Design review of a minibinder against a PIN family toxin

The site on this target, a putative toxin component of a toxin-antitoxin system from the PIN family, posed a problem of mixed chemistry. Its helices and loops presented hydrophobic side chains among lysines, arginines and glutamates, so a binder had to cover a greasy surface while accommodating the charges around it. All structures and outcomes here were computed rather than measured, and every effect on binding is a prediction.

The target sequence was: MGKKRVVLDTNILISSMAWKGNPAKILEKVINRNIELFISPEQFKELERVLEYPKFNFSEEQKTRVKNLILKIAKVVYPMKKVDVIKDDSDDNMILECALSGNVDYIVTGDHHLLNLKEFKSIKIVTASEFLE

The starting binder, 93 residues long, was: MKTIKELLKEINKVSILTDEGLEKIAKLAAQIVREKDPKAAKAIENIFVKKGQSKKELKKMFDKFVEAVKDVGDDTAFIKFEIVIFYAALANQ

The predicted pose of the binder on its target:
Amino acid sequence: MGKKRVVLDTNILISSMAWKGNPAKILEKVINRNIELFISPEQFKELERVLEYPKFNFSEEQKTRVKNLILKIAKVVYPMKKVDVIKDDSDDNMILECALSGNVDYIVTGDHHLLNLKEFKSIKIVTASEFLE
Amino acid sequence: MKTIKELLKEINKVSILTDEGLEKIAKLAAQIVREKDPKAAKAIENIFVKKGQSKKELKKMFDKFVEAVKDVGDDTAFIKFEIVIFYAALANQ
Repeated sequence: MGKKRVVLDTNILISSMAWKGNPAKILEKVINRNIELFISPEQFKELERVLEYPKFNFSEEQKTRVKNLILKIAKVVYPMKKVDVIKDDSDDNMILECALSGNVDYIVTGDHHLLNLKEFKSIKIVTASEFLE
Repeated sequence: MKTIKELLKEINKVSILTDEGLEKIAKLAAQIVREKDPKAAKAIENIFVKKGQSKKELKKMFDKFVEAVKDVGDDTAFIKFEIVIFYAALANQ
């Protein structure tokens, strides 16, 4: 039985570690090796920026732990094709680039720009709750 | 008496999604640490009973666990304990 291959957008990824909820359920599936999580260097850079947002109030140690955890549980891919599908949002196009490079089944996101696509090159774009259905 | 490897397998079976699961992971991690550092093990066992642990205290708990398991190589249990430490740190905010 093949494992599902996923990209979690950066907010879903951080939420999975910060709160108990649907993102945390997905993270547990990754930790238990029931699904495979993919990340690109560009998304990791976005993770570093988002970890600095005041609403999370992470210490430097906590930020380091998040980064180390992600690198341990995720498979790193290196996108070679540029995507310019989402107007005015290079960060969303970066998620699409990562997903293509990882040949993933799903992108899990709360971003309306991505969700409005519904699908991208056979990759389904869903919310965390839709993914867990 | 359970081995470190057996205790890590028990951690792997516990869910991080509930408070009970997080406490159980902490208690199992304490058992792993207890032989080498009983004081650190007692701190780990009580990680959610005492609130307001300093950043230094939480780092020490994590480091003692890492030291205790360094030769066993079970990434899943390590990740689950790291999440326990992360939630304990969040509770201090």

Most of the starting contacts came from the binder's helix 5, which stretched from the target's I31 to its F58. A binder loop carrying S15, I16 and L17 met the target's E28, while helix 4 lay against the target's R65. Each trial made one edit to the best design so far, called the parent, and was ranked against it.

Trial 1, T18N, ranked worse than the parent. The threonine sat in a binder loop and only grazed the target's K20, and the asparagine variant could not be placed on the target with confidence. So faint a contact did not explain the loss.

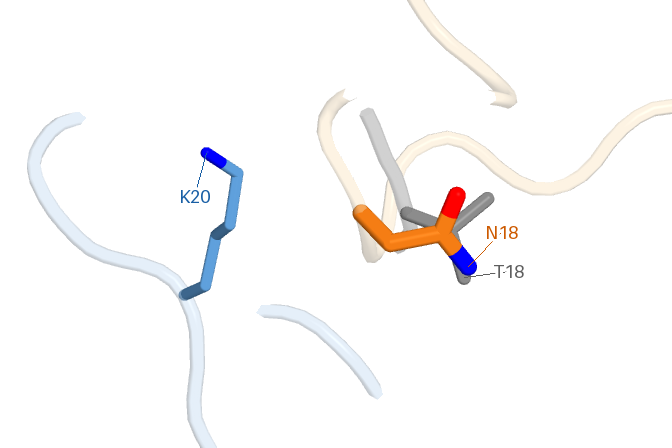
T18N beside the target's K20, with the old side chain in gray, the new one in orange and the target in blue. Here and below, any dashes link polar atoms that lie close in one sampled model; only those that persist from model to model count as bonds in the text.

In trial 2, S15H ranked worse. The loop serine had formed a hydrogen bond with the target's E28, and the histidine variant gave no reliable model of the complex. A bulky ring may have been unable to meet the carboxylate from where a small hydroxyl did.

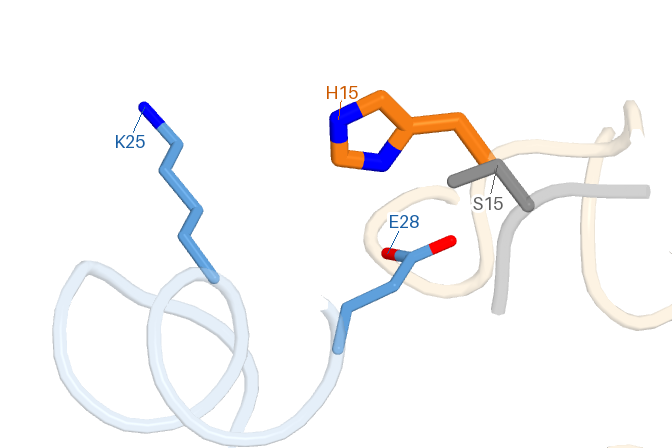
S15H with the target's K25 and E28.

T76N, in trial 3, also ranked worse. This helix 5 threonine had rested against the target's I31 and hydrogen-bonded to its backbone. Asparagine can donate a hydrogen bond too, but has a different reach and no methyl group. Either difference could have mattered, though the variant's placement was too uncertain to tell.

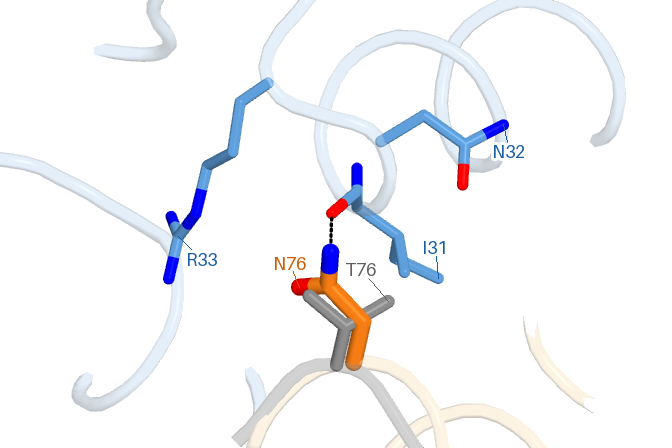
T76N near the target's I31, N32 and R33.

Trial 4 introduced L17V and ranked worse, leaving the starting design as the parent. From its loop, the leucine had lain across A24, K25 and E28 on a target helix. No dependable arrangement emerged with valine, which is shorter and branches closer to the backbone, and so probably could not cover the same surface.

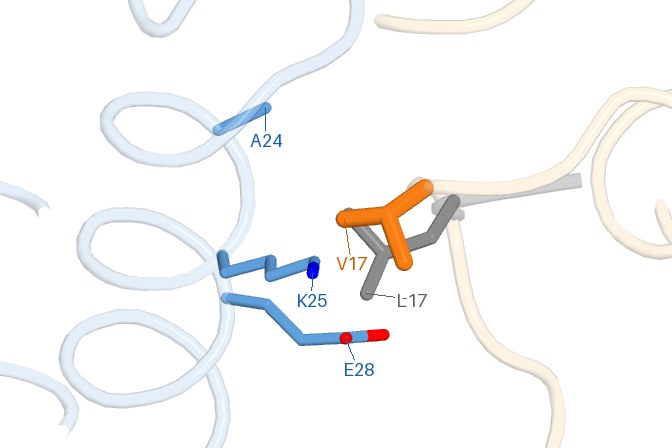
L17V facing the target's A24, K25 and E28.

Y87R ranked far better in trial 5. The helix 5 tyrosine had merely skimmed the target from S16 to K20. Arginine made hydrogen bonds to the backbone of the target's S16, M17 and A18 and lay against A18 and W19. Its flexible chain ends in a group rich in hydrogen bond donors, which likely suited the backbone carbonyls better than a rigid phenol did. Elsewhere, the binder's F86 gained contact with the target's A18, while the binder's K80 lost its packing against the target's I31. Y87R was carried forward.

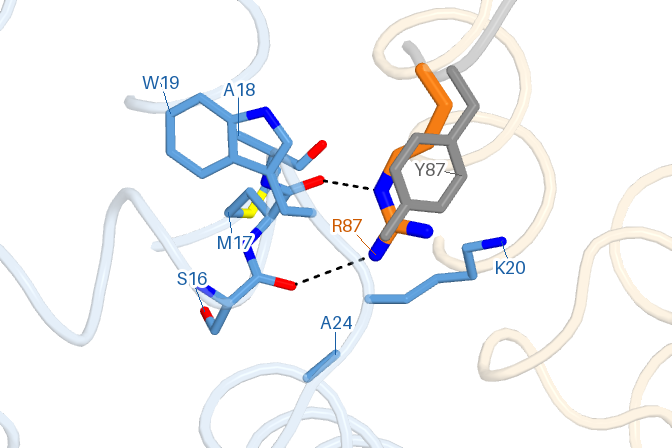
Y87R with the target's S16, M17, A18, W19, K20 and A24.

Trial 6, K55L, ranked about the same as the new parent and was not kept. The helix 4 lysine had leaned on the target's S59, which leucine hardly reached, while the binder's K80 regained contact with the target's I31. Neither the lysine's charge nor its packing appeared to contribute much.

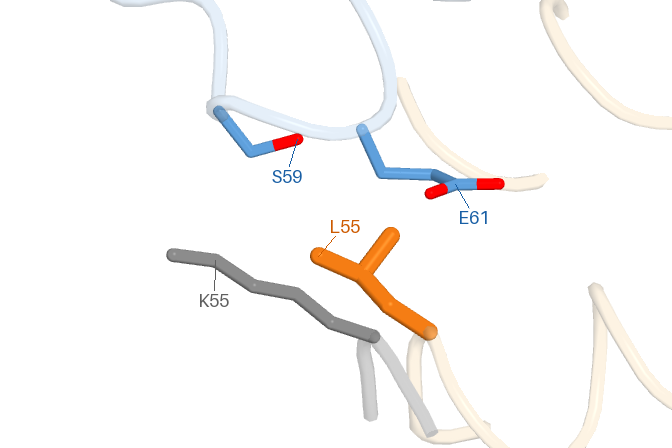
K55L near the target's S59 and E61.

With I16L, trial 7 ranked worse. This loop position kept its backbone hydrogen bond to the target's E28 but no longer packed against that residue. Contacts also disappeared between the binder's K59 and the target's E61, and between the binder's I79 and the target's I73. Since leucine and isoleucine are isomers, the loss pointed to side chain shape.

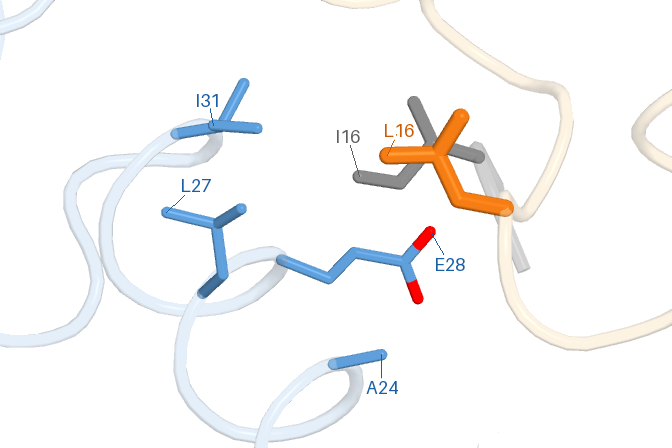
I16L with the target's A24, L27, E28 and I31.

Trial 8 made the edit T76Y, which ranked worse. In this parent the threonine only brushed the target's I31 and N32, whereas tyrosine packed against the target's I31 and R33 and hydrogen-bonded to R33. The added contacts did not account for the result, although the large ring may have hindered the seating of helix 5.

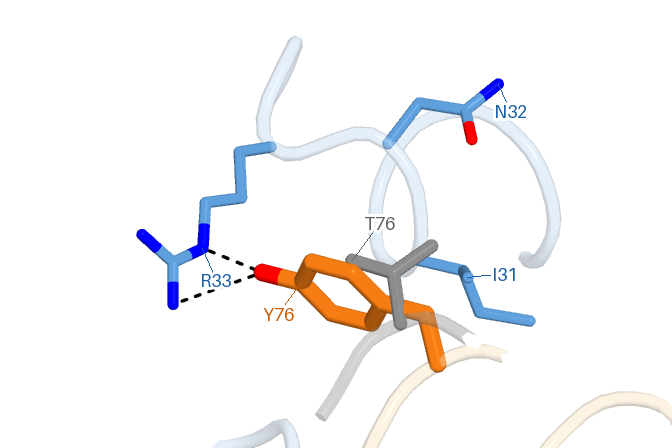
T76Y beside the target's I31, N32 and R33.

L90E ranked worse in trial 9. The leucine, late in helix 5, had nestled against the target's A18 and F58. Glutamate made only glancing contact with those residues and with the target's W19, F56 and Q62. A new salt bridge between the binder's D63 and the target's R65 apparently could not offset the lost packing and the cost of putting a charge among mostly nonpolar groups.

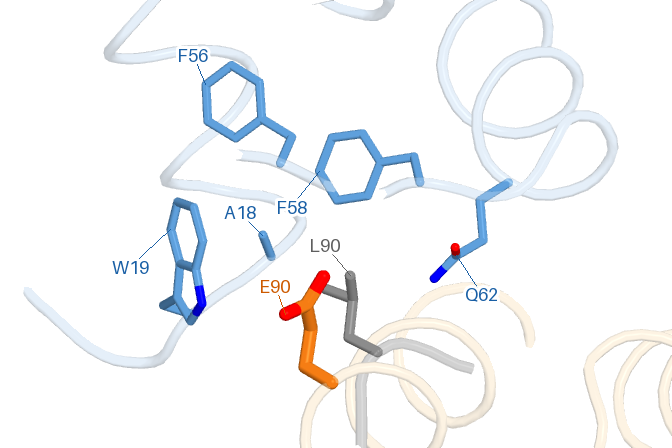
L90E with the target's A18, W19, F56, F58 and Q62.

Trial 10, F62Y, left the ranking essentially unchanged and was not adopted. Both rings lay against the target's R65 from helix 4, and the added hydroxyl found no new partner on the target.

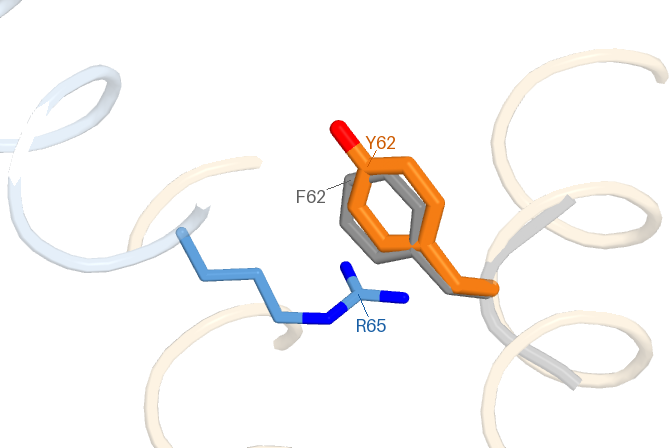
F62Y next to the target's R65.

F78Y, in trial 11, likewise ranked about level with the parent, which stayed in place. The helix 5 phenylalanine had packed against the target's K72, and tyrosine touched it only lightly. That this made little difference suggested the contact was a minor one.

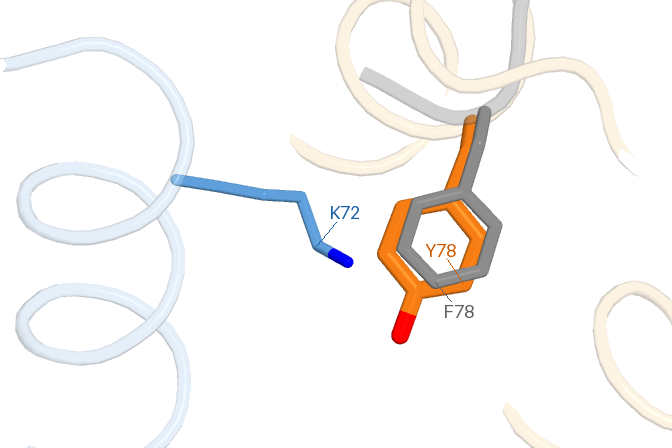
F78Y next to the target's K72.

In trial 12, I79A ranked better. The helix 5 isoleucine had contacted the target's I31, L69 and I73, and alanine retained only I31. Its neighbors gained, however: the binder's T76 recovered its hydrogen bond to the backbone of the target's I31, the binder's K80 packed against I31 again, and the binder's I83 met the target's M17. The isoleucine had plausibly propped the helix away from the target, and a smaller residue let it settle. I79A joined Y87R in the parent.

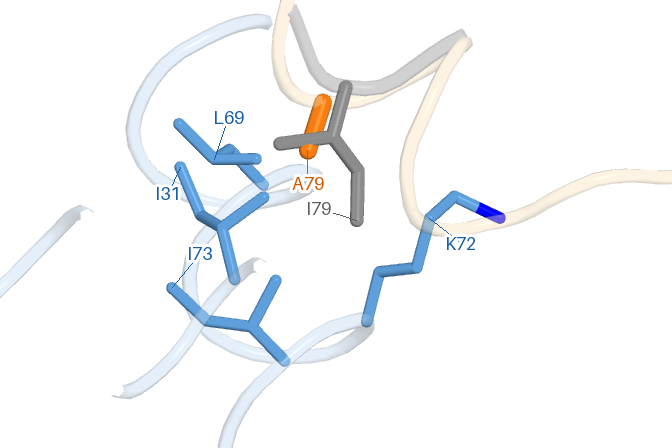
I79A facing the target's I31, L69, K72 and I73.

Trial 13, F86D, ranked far worse. From helix 5, the phenylalanine had occupied a hydrophobic patch formed by the target's M17, A18, F58 and V66. Aspartate exchanged all of that packing for a salt bridge with the target's R65. An ion pair, which must compete with water, was probably a poor return for uncovering the patch.

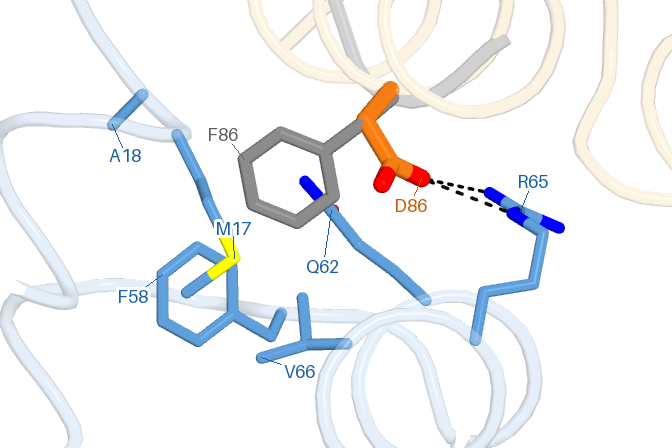
F86D among the target's M17, A18, F58, Q62, R65 and V66.

A79G ranked far worse in trial 14. Alanine's methyl group had rested on the target's I31, while glycine scarcely reached I31 or L69, although the binder's I83 picked up a contact with the target's L27. Glycine also tends to destabilize helices, so both lost packing and a looser helix 5 could have contributed.

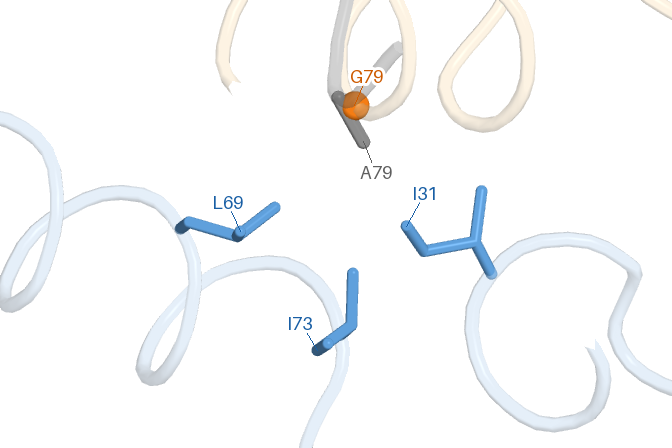
A79G with the target's I31, L69 and I73.

Trial 15 tested A79V, and it ranked worse. Valine kept the contact with the target's I31 and added L69, but the binder's T76 lost its hydrogen bond to the I31 backbone and the binder's I83 lost the target's M17. Both interactions had also been missing with isoleucine. Together, the variants suggested that position 79 needed a methyl group and that branched side chains cost its neighbors their contacts.

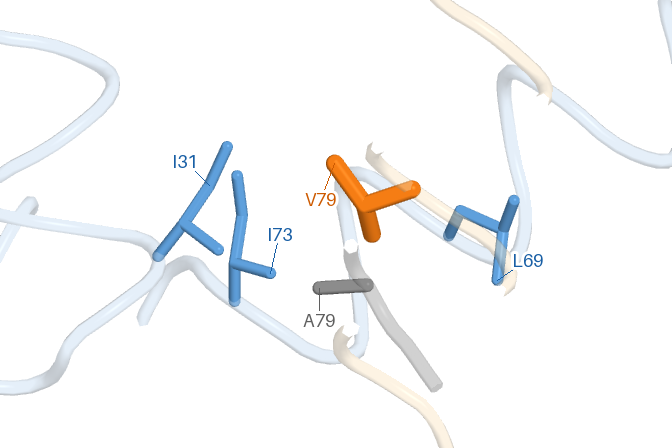
A79V with the target's I31, L69 and I73.

A89L made no appreciable difference to the ranking in trial 16 and was not retained. Alanine and leucine both met the target's Q62 from helix 5, so there seemed to be room for the extra bulk but nothing further for it to engage.

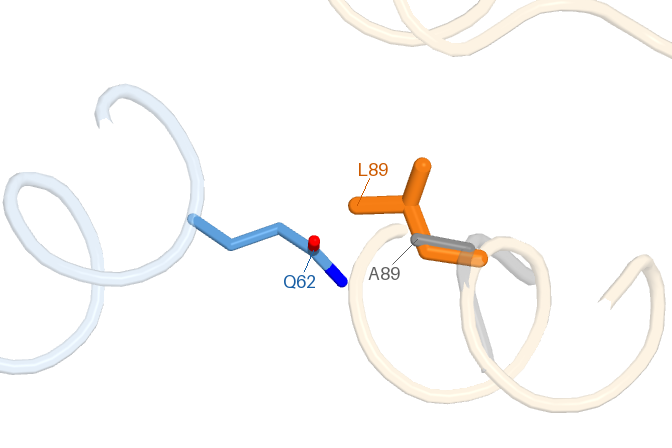
A89L beside the target's Q62.

In trial 17, K55D ranked better and was kept. Where the helix 4 lysine had simply touched the target's S59, aspartate hydrogen-bonded to it and packed against the target's E61. The binder's I85 and F86 also gained contact with the target's R65. Because leucine had removed the positive charge without benefit, the gain more likely came from a short acceptor meeting the serine, despite the like charge on E61.

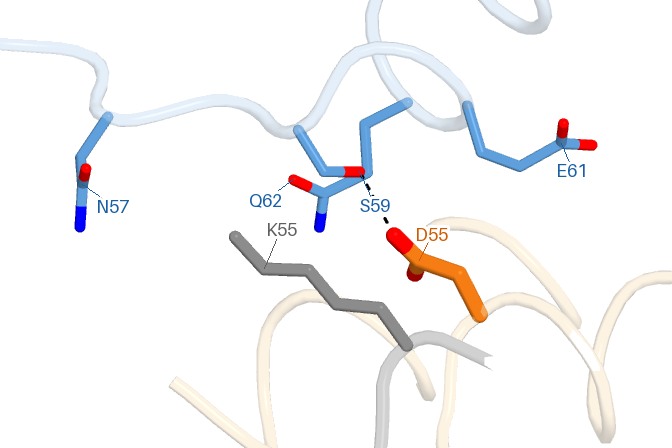
K55D with the target's N57, S59, E61 and Q62.

The best design overall combined K55D, I79A and Y87R. It ranked far better than the start, and its interface was predicted with confidence.

Its sequence was: MKTIKELLKEINKVSILTDEGLEKIAKLAAQIVREKDPKAAKAIENIFVKKGQSDKELKKMFDKFVEAVKDVGDDTAFAKFEIVIFRAALANQ

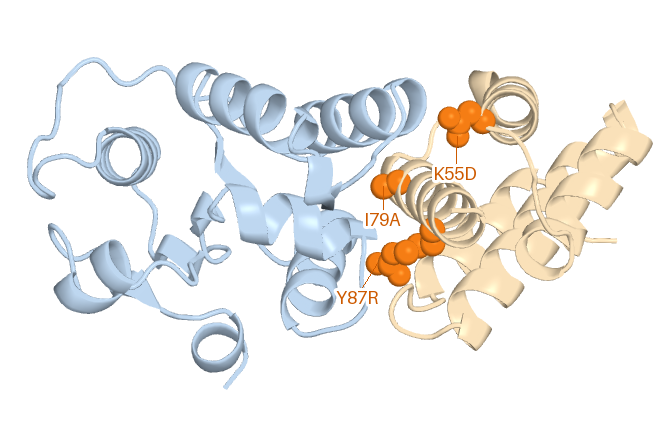
The whole final complex, with the target in pale blue, the binder in pale orange and the side chains that differ from the start as orange spheres.

Against this target, the predictions favored an interface carried by helix 5. They called for hydrophobic side chains at the binder's F86 and L90, covering the target's patch around A18 and F58, and an arginine at binder position 87 to donate hydrogen bonds to the backbone of the target's S16 and M17. Opposite the target's I31, they preferred alanine at binder position 79 and threonine at 76, with the binder's K80 and I83 packing alongside. At the edges, they favored aspartate at binder position 55 for the target's S59, and the binder's original S15, I16 and L17 around the target's E28, with threonine retained at binder position 18. Binder positions 62, 78 and 89 each tolerated the one replacement tried.

The predictions disfavored acidic residues at binder positions 86 and 90, glycine or branched side chains at 79, and asparagine or tyrosine at 76. Even conservative edits ranked worse in the loop facing the target's E28. Extra contacts at an edited residue were an unreliable guide to predicted binding, and had to be weighed against what the rest of the interface gained or lost.